The target is the manganese transport regulator from Erysipelotrichia: MKKTSKAIEDYLEAFYILYNNKEPLESARVSRLLNVSRPAVNKATHELMRLGFINKTPYSEIEFTPSGKRIAKKVYHRHTTLKKYLLSLGVSEKNADRDCCLIEHVLSEETFKKIENLVKEK

The starting nanobody, numbered sequentially along its chain, is: QVQLVESGGGLVQAGGSLKVSCAASGRTLSNYAVAWFRQAPGKEREFVSGITEYGGTHYADSVKGRFTISRDNTKNTVSLQMDSLKPEDTAVYYCAAGLTYKGEQYGESYFDYWGQGTQVTVSS

All structures and binding effects here are computational predictions, not experimental measurements.

How is the thermodynamic favourability of binding affected by Leu99→Met, in the binder's CDR3? It is predicted to fall sharply. Leu99 rests against target Ile17 and Asn21, whereas the methionine variant cannot be placed reliably. Branched leucine may fit this patch better than a longer, more flexible chain. The starting design remains the reference, the best so far, on which each round builds.

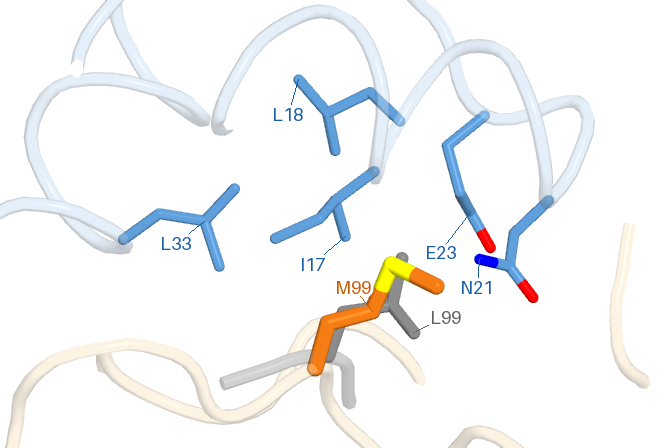
Leu99→Met near target Ile17, Leu18 and Asn21, with the old side chain gray, the new one orange and target residues blue. These views use one predicted model apiece and draw its polar contacts as dashes; the text goes by what most predictions agree on, which may be fewer bonds.

Does Gly103→Ser, in CDR3, make the binder–target association less stable? No, predicted stability is about the same. Serine keeps the backbone hydrogen bond to target Asp97, adds a side-chain bond to it and touches target Glu93. Binder Leu99 also reaches target Leu18, and binder Gln105 bonds to the backbone of target Leu33. These extra contacts bring no clear advantage, and the reference stays.

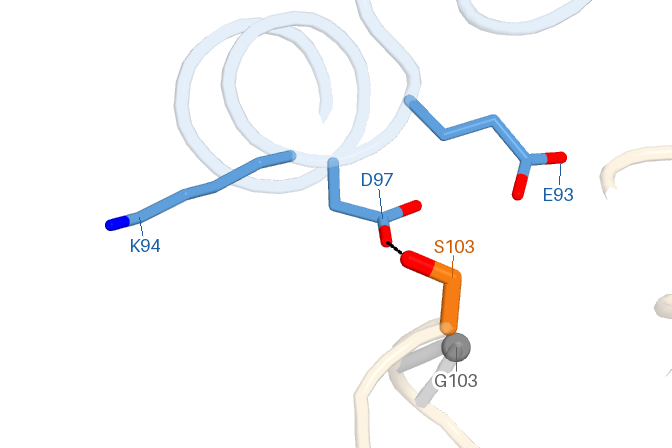
Gly103→Ser beside target Glu93, Lys94 and Asp97.

Is Tyr101→Ser/Ser109→Thr, in CDR3, a gain-of-affinity pair of substitutions? No, it reduces predicted affinity. Tyr101 hydrogen-bonds to target Asp10 and Glu13 and lies against Ile17, Leu33, Leu34 and Cys101, while the backbone of binder Ser109 bonds to target Arg32. The variant has no dependable modelled placement. Losing the ring may matter, but so may threonine's added branch, and neither substitution is kept.

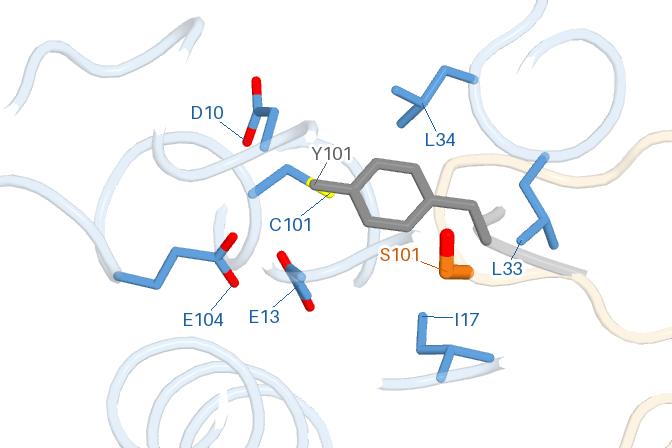
Tyr101→Ser among target Asp10, Glu13, Ile17, Leu33 and Leu34.

Is Asn31→Ala/Tyr32→Val, in CDR1, a neutral change as far as binding goes? No, it is predicted to be highly detrimental. Binder Asn31 hydrogen-bonds to target Asn21, and binder Tyr32 to target Glu23. How the variant sits is uncertain, but neither new side chain can form such bonds, a plausible reason for the loss. The pair is dropped.

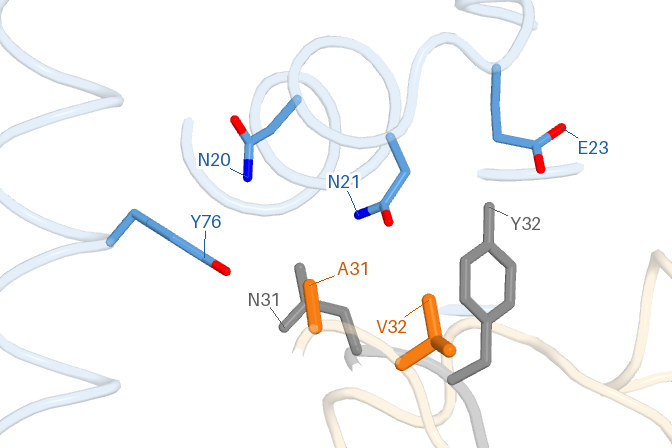
Asn31→Ala/Tyr32→Val near target Asn20, Asn21, Glu23 and Tyr76.

Any binding penalty from Ser30→Lys, in CDR1? None is predicted, and no bonus either. Neither residue makes lasting contact with the target, so the added charge presumably finds no partner. The reference keeps serine.

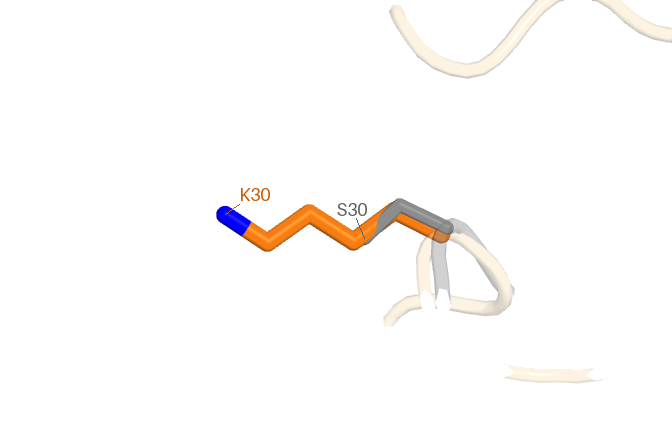
Ser30→Lys, with no target residue close enough to draw.

What happens to the thermodynamic favourability of binding with Tyr32→Asp/Tyr113→Asp, in CDR1 and CDR3? It drops steeply in the prediction. Both tyrosines hydrogen-bond to target Glu23, and Tyr113 also presses against it. No trustworthy arrangement emerges for the variant, but removing the rings and placing negative charges near a glutamate could both hurt. The reference stands.

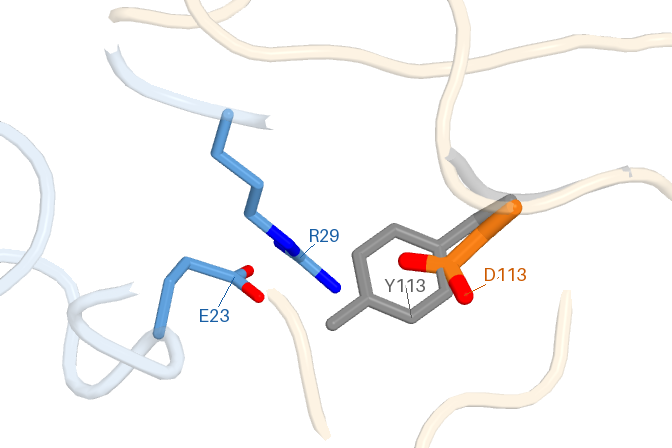
Tyr113→Asp, laid onto the earlier design's pose, near target Glu23 and Arg29.

Does Tyr101→Ala/Glu104→Ile, in CDR3, make the association less stable? No, computed stability is about the same. Of the tyrosine's partners, alanine retains only target Leu33, and binder Gly103 loses its bond to target Asp97. Binder position 104 only grazes the target before and after. However, binder Lys102 gains a salt bridge to target Asp10 and contact with Leu34, which may compensate. Tyr101 thus appears replaceable in this setting, though the pair is not adopted.

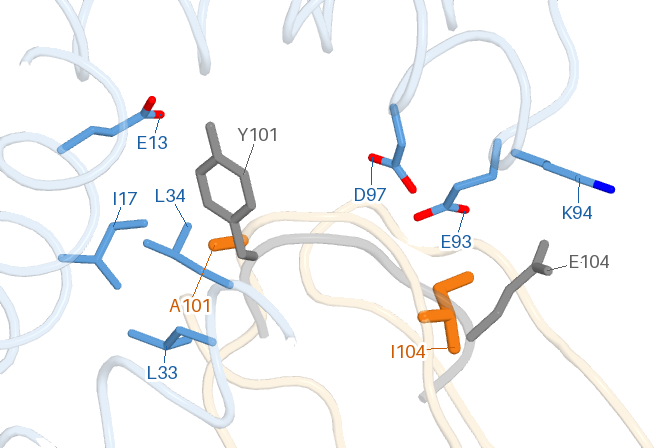
Tyr101→Ala/Glu104→Ile near target Glu13, Leu33, Leu34, Glu93 and Asp97.

Is Arg27→Tyr/Asp112→Leu, in CDR1 and CDR3, a gain-of-affinity change? No, it greatly reduces predicted affinity. Binder Arg27 forms a salt bridge with target Glu23 and bonds to the backbone of Asn21 and Lys22. Binder Asp112 pairs with target Arg29 and Arg32. The variant's position is unresolved, but uncharged replacements cannot keep the salt bridges, which probably contributes. Their separate costs are unknown, and both are discarded.

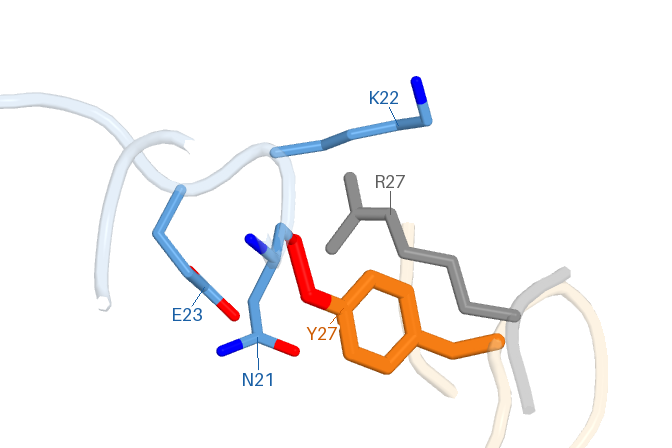
Arg27→Tyr beside target Asn21, Lys22 and Glu23.

Is Gly103→Ser/Glu104→Asp, in CDR3, neutral for binding? No, it is predicted to be beneficial. Ser103 again adds a hydrogen bond to target Asp97 and contact with Glu93, while the shorter Asp104 gives up glutamate's faint touch on target Glu93 and Lys94. Binder His58 replaces Thr52 as a partner of target Glu93. Binder Leu99 gains target Leu18, and binder Tyr101 gains target His79 but loses its bond to Asp10. Since serine alone changes little, Asp104 seems to matter, by itself or with serine. This design becomes the reference.

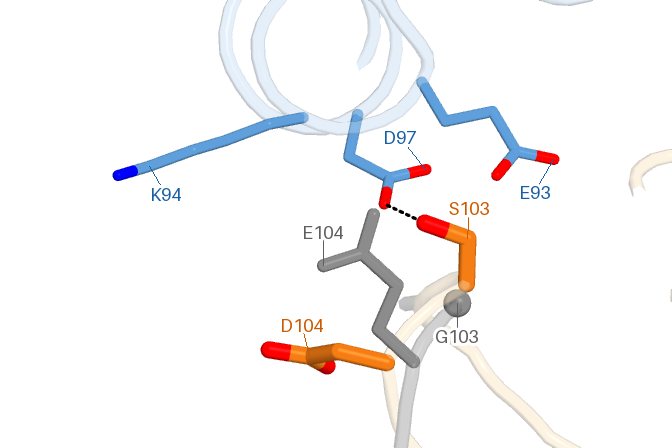
Gly103→Ser/Glu104→Asp beside target Glu93, Lys94 and Asp97.

Any binding penalty from Thr52→Asn, in CDR2? None; the prediction is a bonus. Thr52 now only brushes target Glu93, whereas asparagine hydrogen-bonds to it, probably because its amide reaches farther. Binder Ser103 also gains a bond to target Lys83. Asn52 joins the reference.

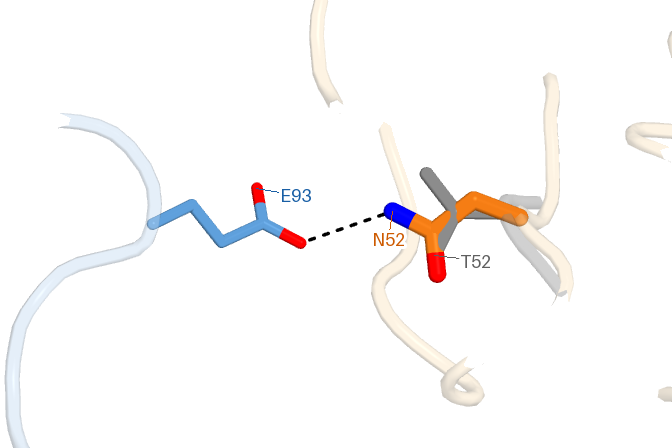
Thr52→Asn beside target Glu93.

How does the thermodynamic favourability of binding respond to Asn31→Trp, in CDR1? It is predicted to go down a long way. Tryptophan still touches target Asn21 but loses asparagine's hydrogen bond to it, and binder Tyr32 loses its own contact with that residue. Together with the earlier round containing Ala31, this suggests that the site prefers a compact polar partner. The reference keeps asparagine.

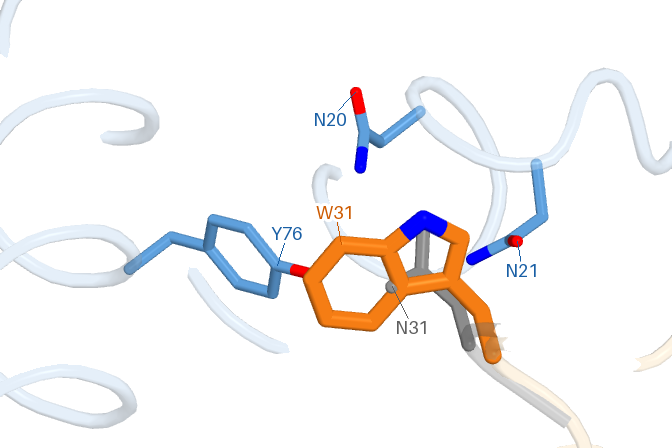
Asn31→Trp near target Asn20, Asn21 and Tyr76.

Does Lys102→Arg/Gln105→Ile/Tyr110→Val/Tyr113→Gly, all in CDR3, make the association less stable? Yes, the modelled association becomes far less stable. Lysine lies against target Asp97, whereas arginine merely skims Asp97 and Cys101. The other substitutions remove, respectively, the bond to target Leu33's backbone, the packing against target Arg32, and the bond and packing with target Glu23. Binder Tyr101 regains its bond to target Asp10, but binder Ser103 leaves target Glu93. The losses probably add up, with no single cause identifiable, and nothing is carried forward.

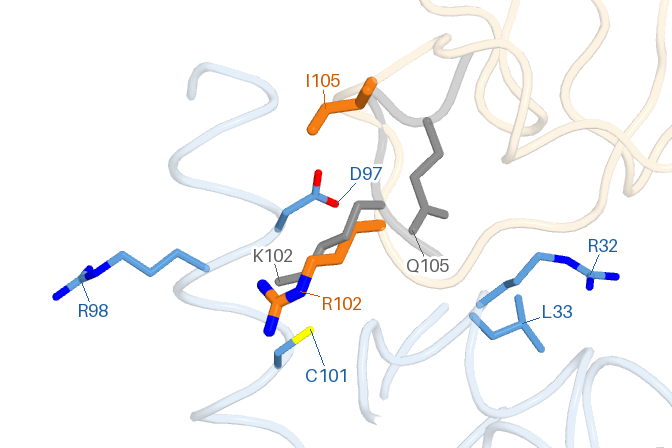
Lys102→Arg/Gln105→Ile near target Arg32, Leu33, Asp97 and Cys101.

Is Lys102→Phe, in CDR3, a gain-of-affinity substitution? Yes, predicted affinity improves. Phenylalanine keeps the contact with target Asp97 and also settles against target Leu34. Covering this nonpolar side chain with a ring plausibly outweighs the lost bond between binder Ser103 and target Lys83. Phe102 enters the reference.

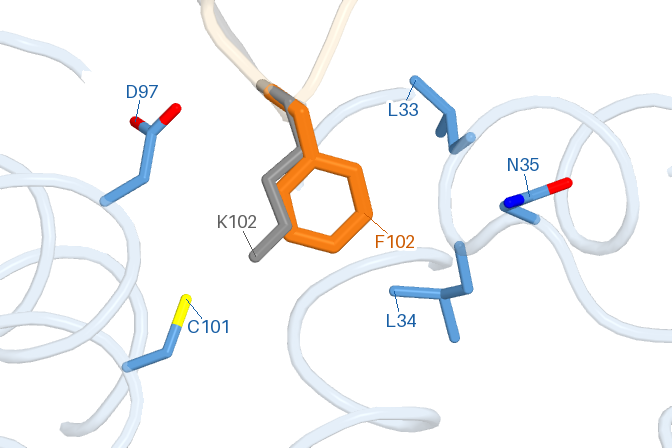
Lys102→Phe among target Leu33, Leu34, Asp97 and Cys101.

Is Leu29→Ile/His58→Lys/Tyr106→Trp/Ser109→Glu, spanning all three CDRs, neutral as far as binding goes? No, it is computed to be beneficial. Binder positions 29 and 106 have no persistent target contact before or after. Lys58 gives up histidine's hydrogen bond to target Glu93, and Glu109 keeps serine's backbone bond to target Arg32. The contacts do not explain the gain, and no substitution can be credited alone. All four pass into the reference.

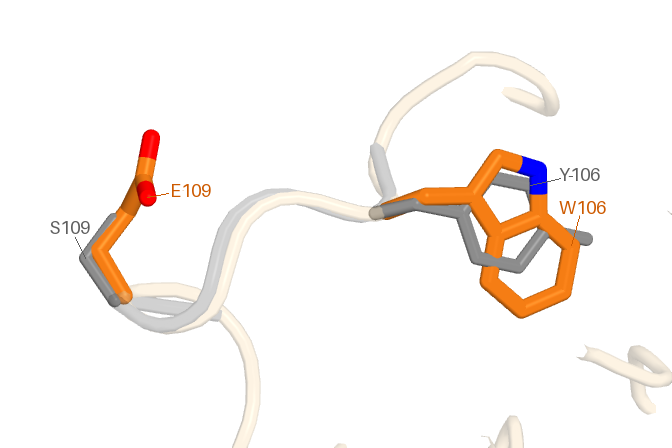
Tyr106→Trp/Ser109→Glu, with no target residue close enough to draw.

Any binding penalty from Phe102→Ala/Ser103→Gln, in CDR3? Yes, a large predicted penalty. Alanine loses target Leu34 and scarcely reaches Asp97. Glutamine spreads over target Glu93, Lys94 and Asp97 and keeps the backbone bond to Asp97, but lacks serine's side-chain bond. Its wider contact apparently cannot make up for the missing ring and bond, though either substitution could dominate. The reference is unchanged.

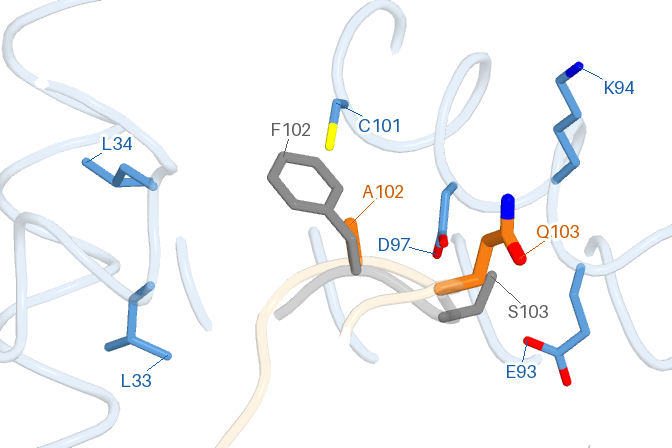
Phe102→Ala/Ser103→Gln near target Leu34, Glu93, Lys94 and Asp97.

The best design overall carries Leu29→Ile/Thr52→Asn/His58→Lys/Lys102→Phe/Gly103→Ser/Glu104→Asp/Tyr106→Trp/Ser109→Glu. It has a confidently modelled interface and is predicted to bind far better than the starting nanobody: QVQLVESGGGLVQAGGSLKVSCAASGRTISNYAVAWFRQAPGKEREFVSGINEYGGTKYADSVKGRFTISRDNTKNTVSLQMDSLKPEDTAVYYCAAGLTYFSDQWGEEYFDYWGQGTQVTVSS

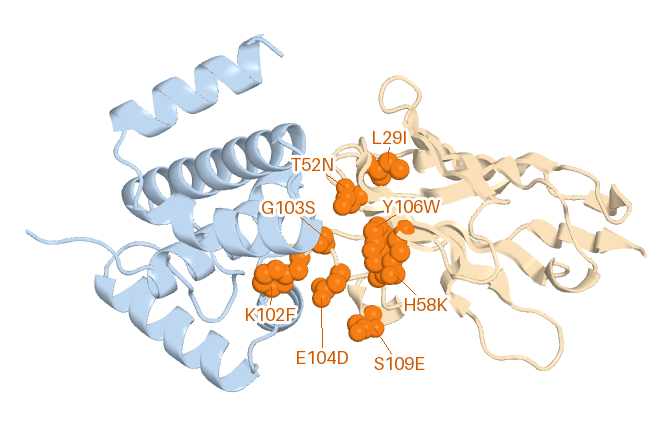
The final complex, with the target pale blue, the binder pale orange and side chains that differ from the start as orange spheres.

Against this target, the predictions favour well-fitted nonpolar packing alongside matched polar partners. The packing comes from a branched Leu99 against target Ile17 and Leu18, an aromatic Phe102 against target Leu34, and Tyr54, never varied, against target Lys83, Lys84 and Leu87. Binder Tyr101 makes broad contact too, although a neighbour may be able to compensate for it.

For target Glu93 and Asp97, the predictions favour compact hydrogen-bond donors, binder Asn52 and Ser103, with Asp104 alongside. Target Asn21 to Glu23 is best served by the binder's positive Arg27, small polar Asn31, and tyrosines at 32 and 113. Target Arg29 and Arg32 suit a negative Asp112, with binder Tyr110 against Arg32 and Gln105 bonding to the adjacent target backbone.

The predictions argue against methionine at binder position 99 and tryptophan at 31. On the less specific evidence of combined substitutions, they also disfavour acidic side chains facing target Glu23, removal of the salt bridges, and small residues in place of the binder's rings at 32, 102, 110 and 113.